# Fitting an antibody to a charged face of an acyl-CoA thioesterase

How do you grip a surface where acids and bases sit side by side? That is the problem posed by this acyl-CoA thioesterase from Rhodocyclales. Our site, built from strands and loops, is crowded with glutamates and arginines, so a charge that attracts one neighbor may repel the next.

Here is the target: MPRIKVELPERFIFETRLPIRAQHVNRAGHVDNAQMVMLISNAREAFFVGLGYTHIEVEGVGTVITDAAFQYISESFEGETLVFRFAVNDFNKYGGDIVCQVSEHDSGREVARAKLGFVFFDYTTRKVAPIPPRFLERLAAA

And here is our starting antibody Fv: VH: EVQLVESGGGLVKPGGSLKLSCAASGFTFSDYHMSWVRQSPEKRLEWVATIYYTGSETYYPDSVKGRFTISRDNAKNTLYLQMSSLRSDDTAIYYCTRGLKGQYTPGYWGQGTILTVSS VL: DIVVTQSPKFMSTSAGDRVSITCKARQDVRKNLNWYQQKPGQSPKLLIYRASTRHTGVPDRFTGSGSGTDFTLTISSVQSEDVADYFCQQIKNRKMTFGAGTKLELK

Folding the sequences together gives this model.
């Protein structure tokens, strides 16, 4: 099976930081793969809040993650600060891909990458919905 | 083979300006953070500037902040250092450096270009 | 800026000897400490990064150790080609500082 490789975008449009504390690590004192997935998911929610949306109220519809690819590059430990950078690309009618790069603040050491496919979903009709025009406008303004 | 070739050094009077260039080859330039590090005549090494691989972020020590500007042109595989308000204590060999993959740590160094600031 | 202090400034030794160079940071830098070698007339070259990881092509006789504030570069059996200046360098908060250097000579 080919190794997963997440391509980075030319530009990231959002950044958030997280000091790594005891609640973020396993008993060995490092962020393992499952914990990294949770941290990326939480940072993605912060990204949407930064765009002026909650994760469920982007212009009357919610977003649903459809698939995900993760690349684990190096470990992270308690006492480090992680930087999460986001962009959105590969748009289609219903959504696109969220790209995340995770790095260590002091050294710039790359820690992880993720590509998360998403669609907009109308919970009232229970159907996939087209990308709301305001979402694209807010991405362009970011 | 990683190659970094600095140019643009010379003799400048105090208060003057000069722009250094570094031509990069043998690697995908746009994947790497880049830095300038200088070495005084007394052999002291001093970090001068760092630029993120996209060009979106730059970092400087207080000794040069406001006087020096690091920049990069990823289409031309070239790193730059614009220097102004030069002082005699800016006299040094200036090295172009490439970070290790995914890190700021200088992993590869050019041969250097000499700047002399003198009356 | 985080000052790093190297000792000794000068070291004269015989081929085959084991030598150690120390680097002390004024603040905790975790494992963010690197070592460089500069041979006469050459640019610096990376030896060790993240306190203890050898860079590509660096002989096994070079060993880095330490964390926090106290770091050591050890050369287990000095060779004639190891005559050089050696520098430590910390990187915390995306800012770098270098030690003053240690000159290694053979008797």
């Amino acid at each position: 099976m080919p190794r997963i490789k997440v391509e980075l975008p030319e530009r990231f449009i959002f950044e958030t930081r997280l000091p790594i504390r005891a609640q973020h690590v396993n008993r060995a004192g490092h962020v393992d793969n499952a914990q990294m997935v949770m941290l990326i998911s939480n940072a993605r929610e912060a990204f949407f809040v930064g765009l002026g949306y909650t994760h469920i109220e982007v212009e009357g519809v919610g977003t649903v993650i459809t698939d995900a690819a993760f690349q684990y590059i190096s470990e992270s430990f308690e006492g480090e600060t992680l930087v999460f950078r986001f962009a959105v690309n590969d748009f289609n009618k219903y959504g696109g891909d969220i790209v995340c790069q995770v790095s260590e603040h002091d050294s710039g050491r790359e820690v992880a990458r993720a590509k998360l496919g998403f669609v907009f979903f109308d919970y009232t009709t229970r159907k996939v919905a087209p990308i709301p025009p305001r979402f694209l406008e807010r991405l362009a303004a970011a | 083979e990683v190659q970094l070739v600095e140019s643009g050094g010379g003799l400048v009077k105090p208060g003057g300006s000069l722009k250094l260039s570094c031509a990069a080859s043998g690697f995908t330039f746009s994947d790497y953070h880049m830095s300038w590090v200088r070495q005084s005549p007394e052999k002291r090494l001093e970090w001068v500037a760092t630029i993120y691989y996209t060009g979106s972020e730059t970092y400087y020590p207080d000794s040069v902040k406001g006087r020096f500007t690091i920049s990069r042109d990823n289409a031309k595989n070239t790193l730059y250092l614009q220097m102004s308000s030069l002082r005699s204590d800016d006299t040094a060999i200036y090295y172009c450096t490439r970070g290790l993959k995914g890190q700021y740590t200088p992993g590869y160094w050019g041969q250097g270009t000499i700047l002399t600031v003198s009356s | 800026d985080i000052v790093v202090t190297q000792s000794p400034k000068f070291m004269s030794t015989s081929a085959g000897d084991r030598v150690s160079i120390t680097c002390k940071a004024r603040q905790d830098v975790r494992k963010n400490l690197n070592w460089y070698q500069q041979k006469p007339g050459q640019s610096p070259k990376l030896l060790i990064y993240r306190a203890s990881t050898r860079h590509t092509g660096v002989p096994d006789r070079f060993t880095g150790s330490g964390s926090g504030t106290d770091f050591t570069l050890t050369i287990s059996s000095v060779q004639s080609e190891d005559v050089a200046d050696y520098f430590c360098q910390q990187i915390k908060n995306r800012k770098m500082t270098f030690g003053a250097g240690t000159k290694l000579e053979l008797k």

Residues are numbered sequentially along each chain. Every structure and binding effect we discuss comes from computational prediction, not measurement.

## 1. An aromatic in CDR-H3

We begin with heavy-chain Tyr104Phe. The tyrosine rests against target Ser107 and Gly108, and shares a backbone hydrogen bond with the serine.

The mutation is predicted to boost binding and becomes the running best. Phenylalanine keeps those contacts, so the hydroxyl seems dispensable. Elsewhere, light-chain Arg30 and Arg94 each lose a hydrogen bond, but Arg30 gains salt bridges to target Glu104 and Asp106. Those may help, though their link to the mutation is unclear.

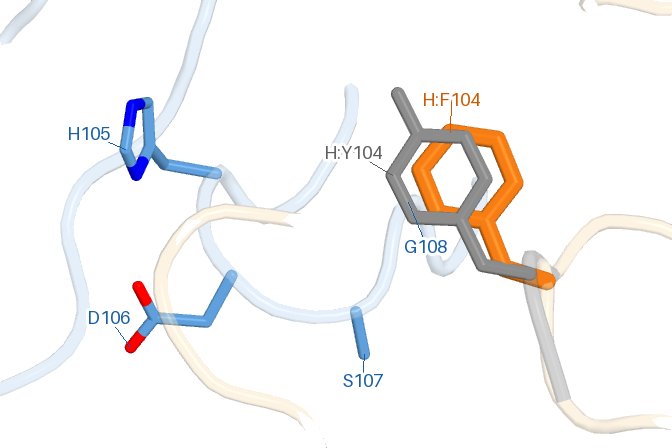
Heavy-chain Tyr104Phe beside target Asp106, Ser107 and Gly108, with the old side chain gray, the new one orange and target residues blue. These views use one predicted model apiece and draw its polar contacts as dashes; a bond that most other predictions lack is treated as absent in the text.

## 2. Two light-chain asparagines

Next come light-chain Asn32Phe and Asn93Leu. Asn32 grazes target Glu104, Asp106 and Ser107; Asn93 contacts target His105 and hydrogen-bonds through its backbone to Asp106.

This variant ranks far lower, with no reliable docking arrangement. Greasy side chains may suit this polar loop poorly, but we cannot single out either one.

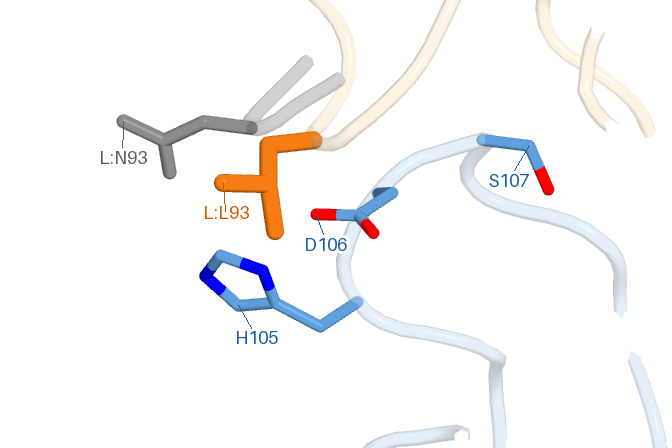
Light-chain Asn93Leu, overlaid on the earlier pose, near target His105, Asp106 and Ser107.

## 3. One methylene fewer, twice

Now take heavy-chain Glu57Asp and Gln103Asn. Glu57 forms a salt bridge with target Arg85, close to target Glu15, while Gln103 leans on target Arg109.

The pair comes out ahead in the prediction, and we keep both. Asp57 retains the bridge and the acidic neighbor, Asn103 only brushes target residues 107 to 109, and light-chain Arg30 adds a hydrogen bond to the target's Gly79 backbone. These small shifts don't clearly explain the gain.

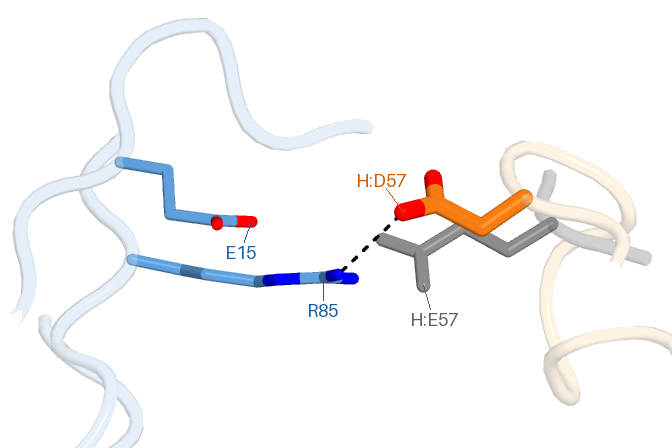
Heavy-chain Glu57Asp with target Glu15 and Arg85.

## 4. CDR-H2 and CDR-H3 together

Consider heavy-chain Tyr52Glu with Gly102Tyr. Tyr52 lies against target Arg85 and hydrogen-bonds to target Gln101. Gly102 makes a backbone hydrogen bond with target Glu110.

We get a predicted gain, and both mutations join the running best. Glu52 forms a salt bridge to Arg85, while heavy-chain Tyr53 takes over the bond to Gln101. Tyr102 preserves the backbone bond and lays its ring against target Leu8 and Glu110. Light-chain Arg30 loses its new hydrogen bond. Charge pairing, added packing or both could account for the improvement.

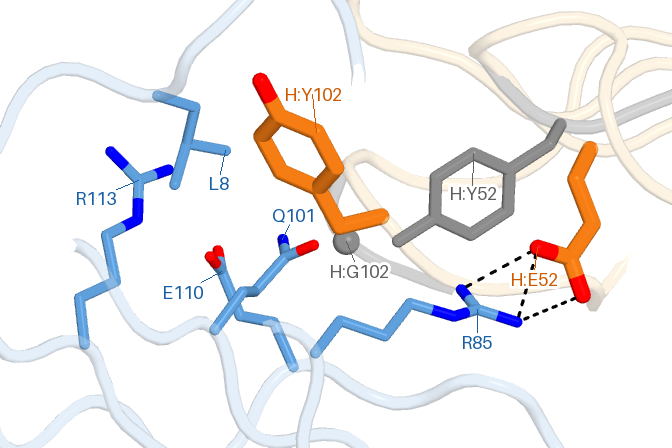
Heavy-chain Gly102Tyr and Tyr52Glu among target Leu8, Arg85, Gln101 and Glu110.

## 5. CDR-L2 and CDR-L3 together

We turn to light-chain Thr53Asn and Ile91Pro. Thr53 has no lasting target contact; Ile91 sits against target Asp106 and Ser107.

The variant underperforms in silico. Asn53 stays uninvolved, and Pro91 keeps isoleucine's partners. Along the light chain, Lys92 gains contact with target Asp106, but Asn93 leaves target His105 and Arg94 loses its backbone bond to Asp106. Proline's constrained backbone may be reshaping the loop.

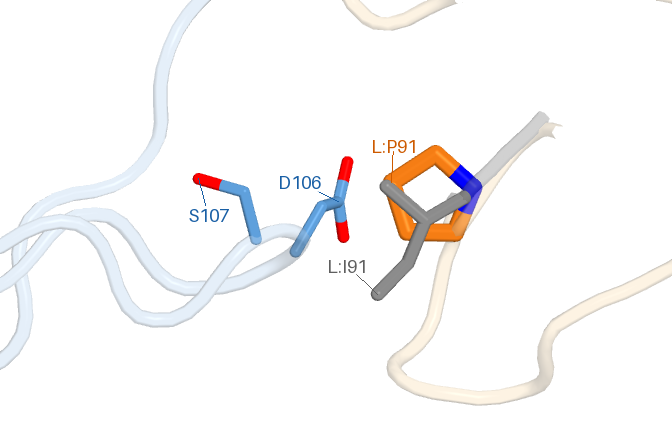
Light-chain Ile91Pro next to target Asp106 and Ser107.

## 6. Position 91 alone

What about light-chain Ile91Pro by itself, again replacing the isoleucine against target Asp106 and Ser107?

It is predicted to diminish binding. The local contacts survive and light-chain Lys92 again meets Asp106, but this time light-chain Arg30 loses both salt bridges and its contact with target Glu80. The cost seems indirect.

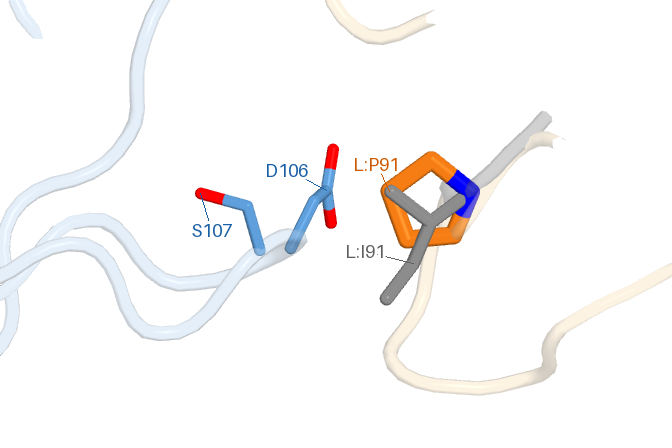
Light-chain Ile91Pro as a single mutation, with target Asp106 and Ser107.

## 7. Positions 30 and 91

Here light-chain Ile91Pro is paired with light-chain Arg30Asn. The arginine lies along target Gly79 and Glu80 and bridges to target Glu104 and Asp106.

The prediction is essentially unchanged, and the running best stays. Asn30 merely skims Gly79 and Glu80, while CDR-L3 contacts shift as in variant 5. The contacts don't explain the tie, which warns us that proline's cost depends on context and that those salt bridges are not indispensable.

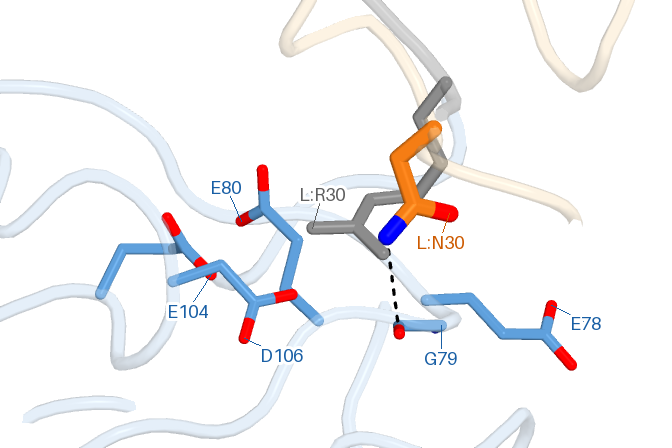
Light-chain Arg30Asn near target Gly79, Glu80, Glu104 and Asp106.

## 8. Two positions in CDR-L1

Light-chain Arg30Phe and Asn32Thr replace that same bridging arginine and the asparagine grazing target Glu104, Asp106 and Ser107.

This pair comes out behind in the prediction. Phe30 contacts only target Glu80, Thr32 just reaches Ser107, and light-chain Ile91 loses Asp106. A thinner hold on the acidic patch is a plausible cause, though neither mutation is isolated.

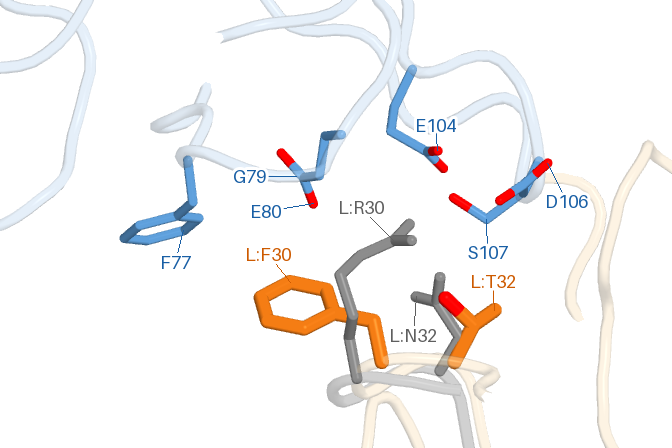
Light-chain Arg30Phe and Asn32Thr facing target Glu80, Glu104, Asp106 and Ser107.

## 9. Charge at position 30

Light-chain Arg30Asp reverses the charge that pairs with target Glu104 and Asp106.

The result is a predicted loss. The bridges disappear and Asp30 sits near Asp106, acid beside acid. Since neutral asparagine was tolerated alongside light-chain Pro91, repulsion may matter beyond the missing bridges.

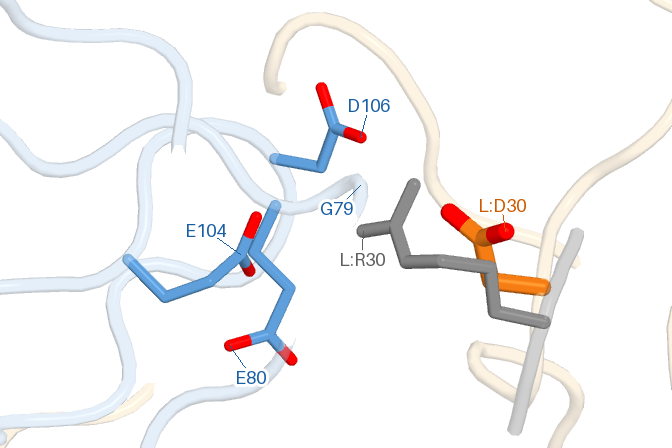
Light-chain Arg30Asp with target Glu80, Glu104 and Asp106.

## 10. Two basic side chains

Now we combine heavy-chain Tyr102Arg and light-chain Arg50Lys. Tyr102 contacts target Leu8 and Glu110; Arg50 lies against target Arg109 despite their shared charge.

The variant underperforms badly in silico. Arg102 keeps the backbone bond and gains a salt bridge to Glu110, but abandons Leu8 and approaches positively charged target Arg113. Lys50 hardly reaches Arg109, and heavy-chain Asn103 stops resting on it. Lost packing and repulsion probably outweigh the bridge, with either mutation possibly responsible.

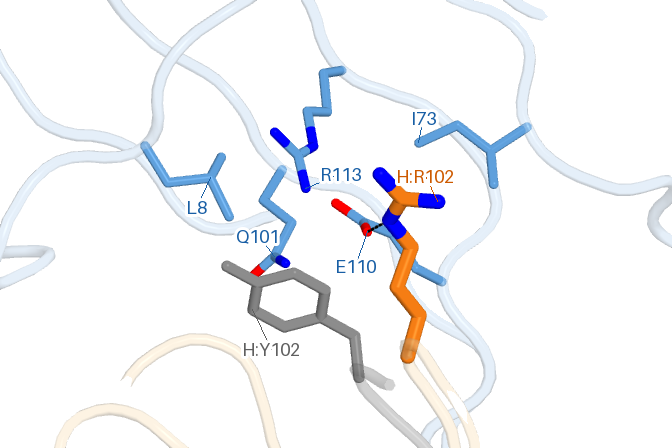
Heavy-chain Tyr102Arg among target Leu8, Glu110 and Arg113.

## 11. A tyrosine in CDR-H2

Heavy-chain Tyr53Val replaces a residue that both touches and hydrogen-bonds to target Gln101.

The predicted loss is large. Valine makes no steady contact, and heavy-chain Tyr102 shifts from target Leu8 to Ile73. Valine presumably lacks the reach and the hydroxyl needed here, and Tyr53 may also help position the other ring.

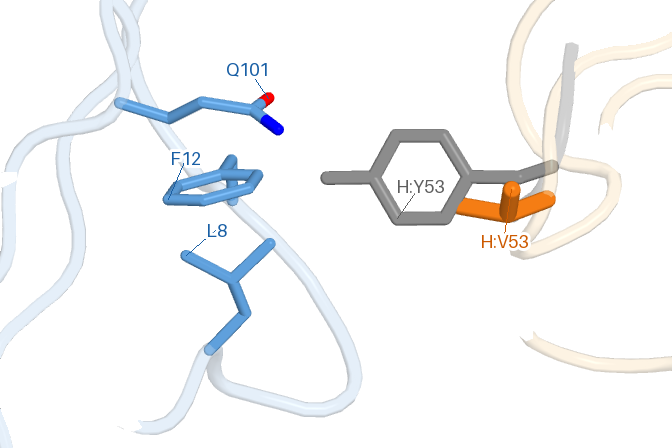
Heavy-chain Tyr53Val near target Leu8, Phe12 and Gln101.

## 12. One lysine in, one out

Take heavy-chain Glu52Lys with light-chain Lys92Gly. Glu52 pairs with target Arg85, whereas Lys92 only brushes target Asp106.

These mutations are predicted to diminish binding sharply, and no dependable pose emerges. Lysine would face a like charge in Arg85, and glycine could loosen CDR-L3; we cannot separate the two.

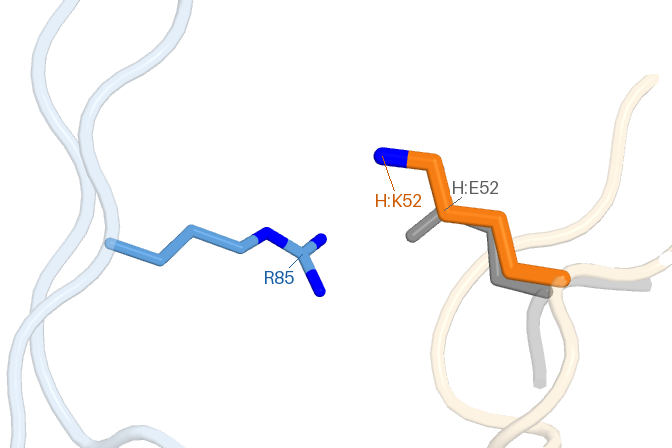
Heavy-chain Glu52Lys with target Arg85.

## 13. An arginine in CDR-L3

Next is light-chain Arg94Ile. The arginine rests on target His105, hydrogen-bonds to its backbone and shares a backbone bond with target Asp106. It also sits near target Arg17 and Arg85.

Isoleucine ranks much lower, despite removing that apparent repulsion. It keeps the His105 contact and the Asp106 bond, but the hydrogen bond to His105 goes, as does the bridge from heavy-chain Asp57 to Arg85. Arginine's long, hydrogen-bonding side chain may organize this corner.

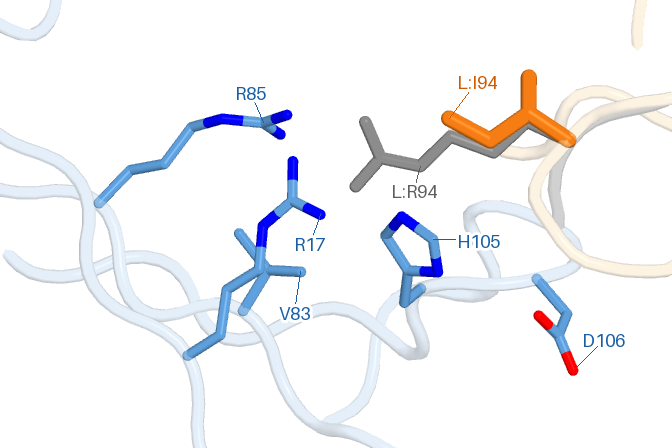
Light-chain Arg94Ile among target Arg17, Arg85, His105 and Asp106.

## 14. Position 53 of the light chain

Light-chain Thr53Asn, now alone, changes a residue with no persistent target contact.

It ranks about level, so we keep the threonine. Asparagine makes no steady contact either, which points to proline as the source of variant 5's loss.

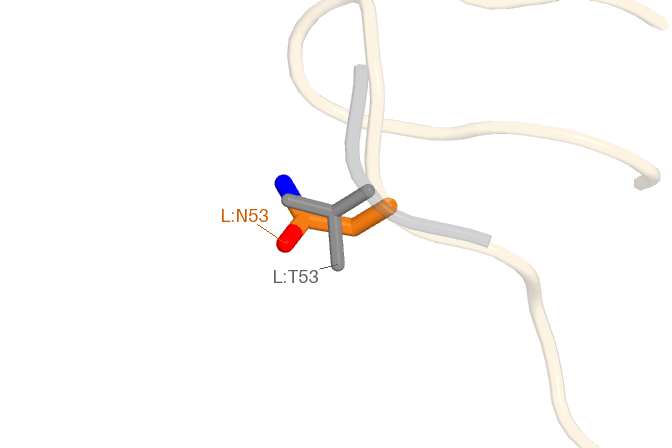
Light-chain Thr53Asn, with no target residue close enough to draw.

## 15. One mutation in each chain

Heavy-chain Tyr53Ser and light-chain Arg94His replace the partners of target Gln101 and His105, respectively.

The variant falls far behind in the prediction and yields no trustworthy pose. Both replacements can hydrogen-bond, but both are shorter. That fits variants 11 and 13 in suggesting that reach matters, although neither mutation is isolated here.

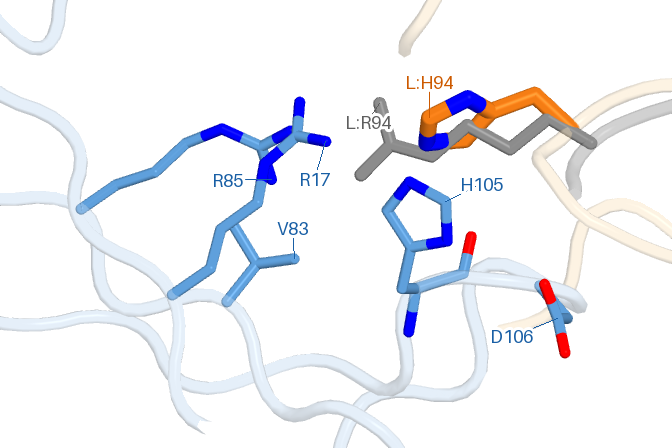
Light-chain Arg94His near target Arg17, Arg85, His105 and Asp106.

## What this target asks of a binder

Variant 4 is the overall best, ranking far above the start with a confidently predicted interface. It carries heavy-chain Tyr52Glu, Glu57Asp, Gly102Tyr, Gln103Asn and Tyr104Phe, and the original light chain.

Its sequence is: VH: EVQLVESGGGLVKPGGSLKLSCAASGFTFSDYHMSWVRQSPEKRLEWVATIEYTGSDTYYPDSVKGRFTISRDNAKNTLYLQMSSLRSDDTAIYYCTRGLKYNFTPGYWGQGTILTVSS VL: DIVVTQSPKFMSTSAGDRVSITCKARQDVRKNLNWYQQKPGQSPKLLIYRASTRHTGVPDRFTGSGSGTDFTLTISSVQSEDVADYFCQQIKNRKMTFGAGTKLELK

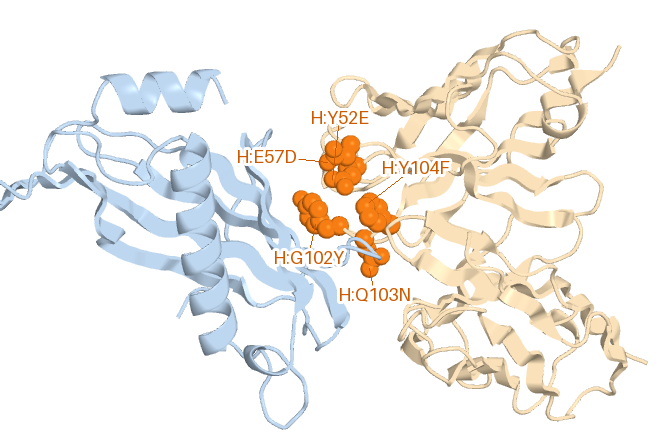
The final complex, with the target pale blue, the antibody pale orange and side chains that differ from the start as orange spheres.

On the heavy chain, the predictions favor acids at 52 and 57 facing target Arg85, and tyrosine at 53 reaching target Gln101. In CDR-H3 they favor tyrosine at 102 against target Leu8 and Glu110, asparagine at 103 beside target Arg109, and phenylalanine at 104 on target Ser107 and Gly108. Among these, only 53 and 104 were changed singly.

On the light chain, they favor Arg94 at target His105, with Ile91 and Asn93 along the same target loop, and, less firmly, Arg50 against target Arg109. Arginine suits light-chain position 30, opposite target Glu104 and Asp106, though it is not essential.

The predictions argue against shortening heavy-chain Tyr53 or light-chain Arg94, and against an acid at light-chain 30. More tentatively, they discourage proline at light-chain 91, bulky hydrophobes at light-chain 32 and 93, and positive charges at heavy-chain 52 and 102. On this surface, judge each charge by its whole neighborhood, including the packing and hydrogen bonds its side chain provides.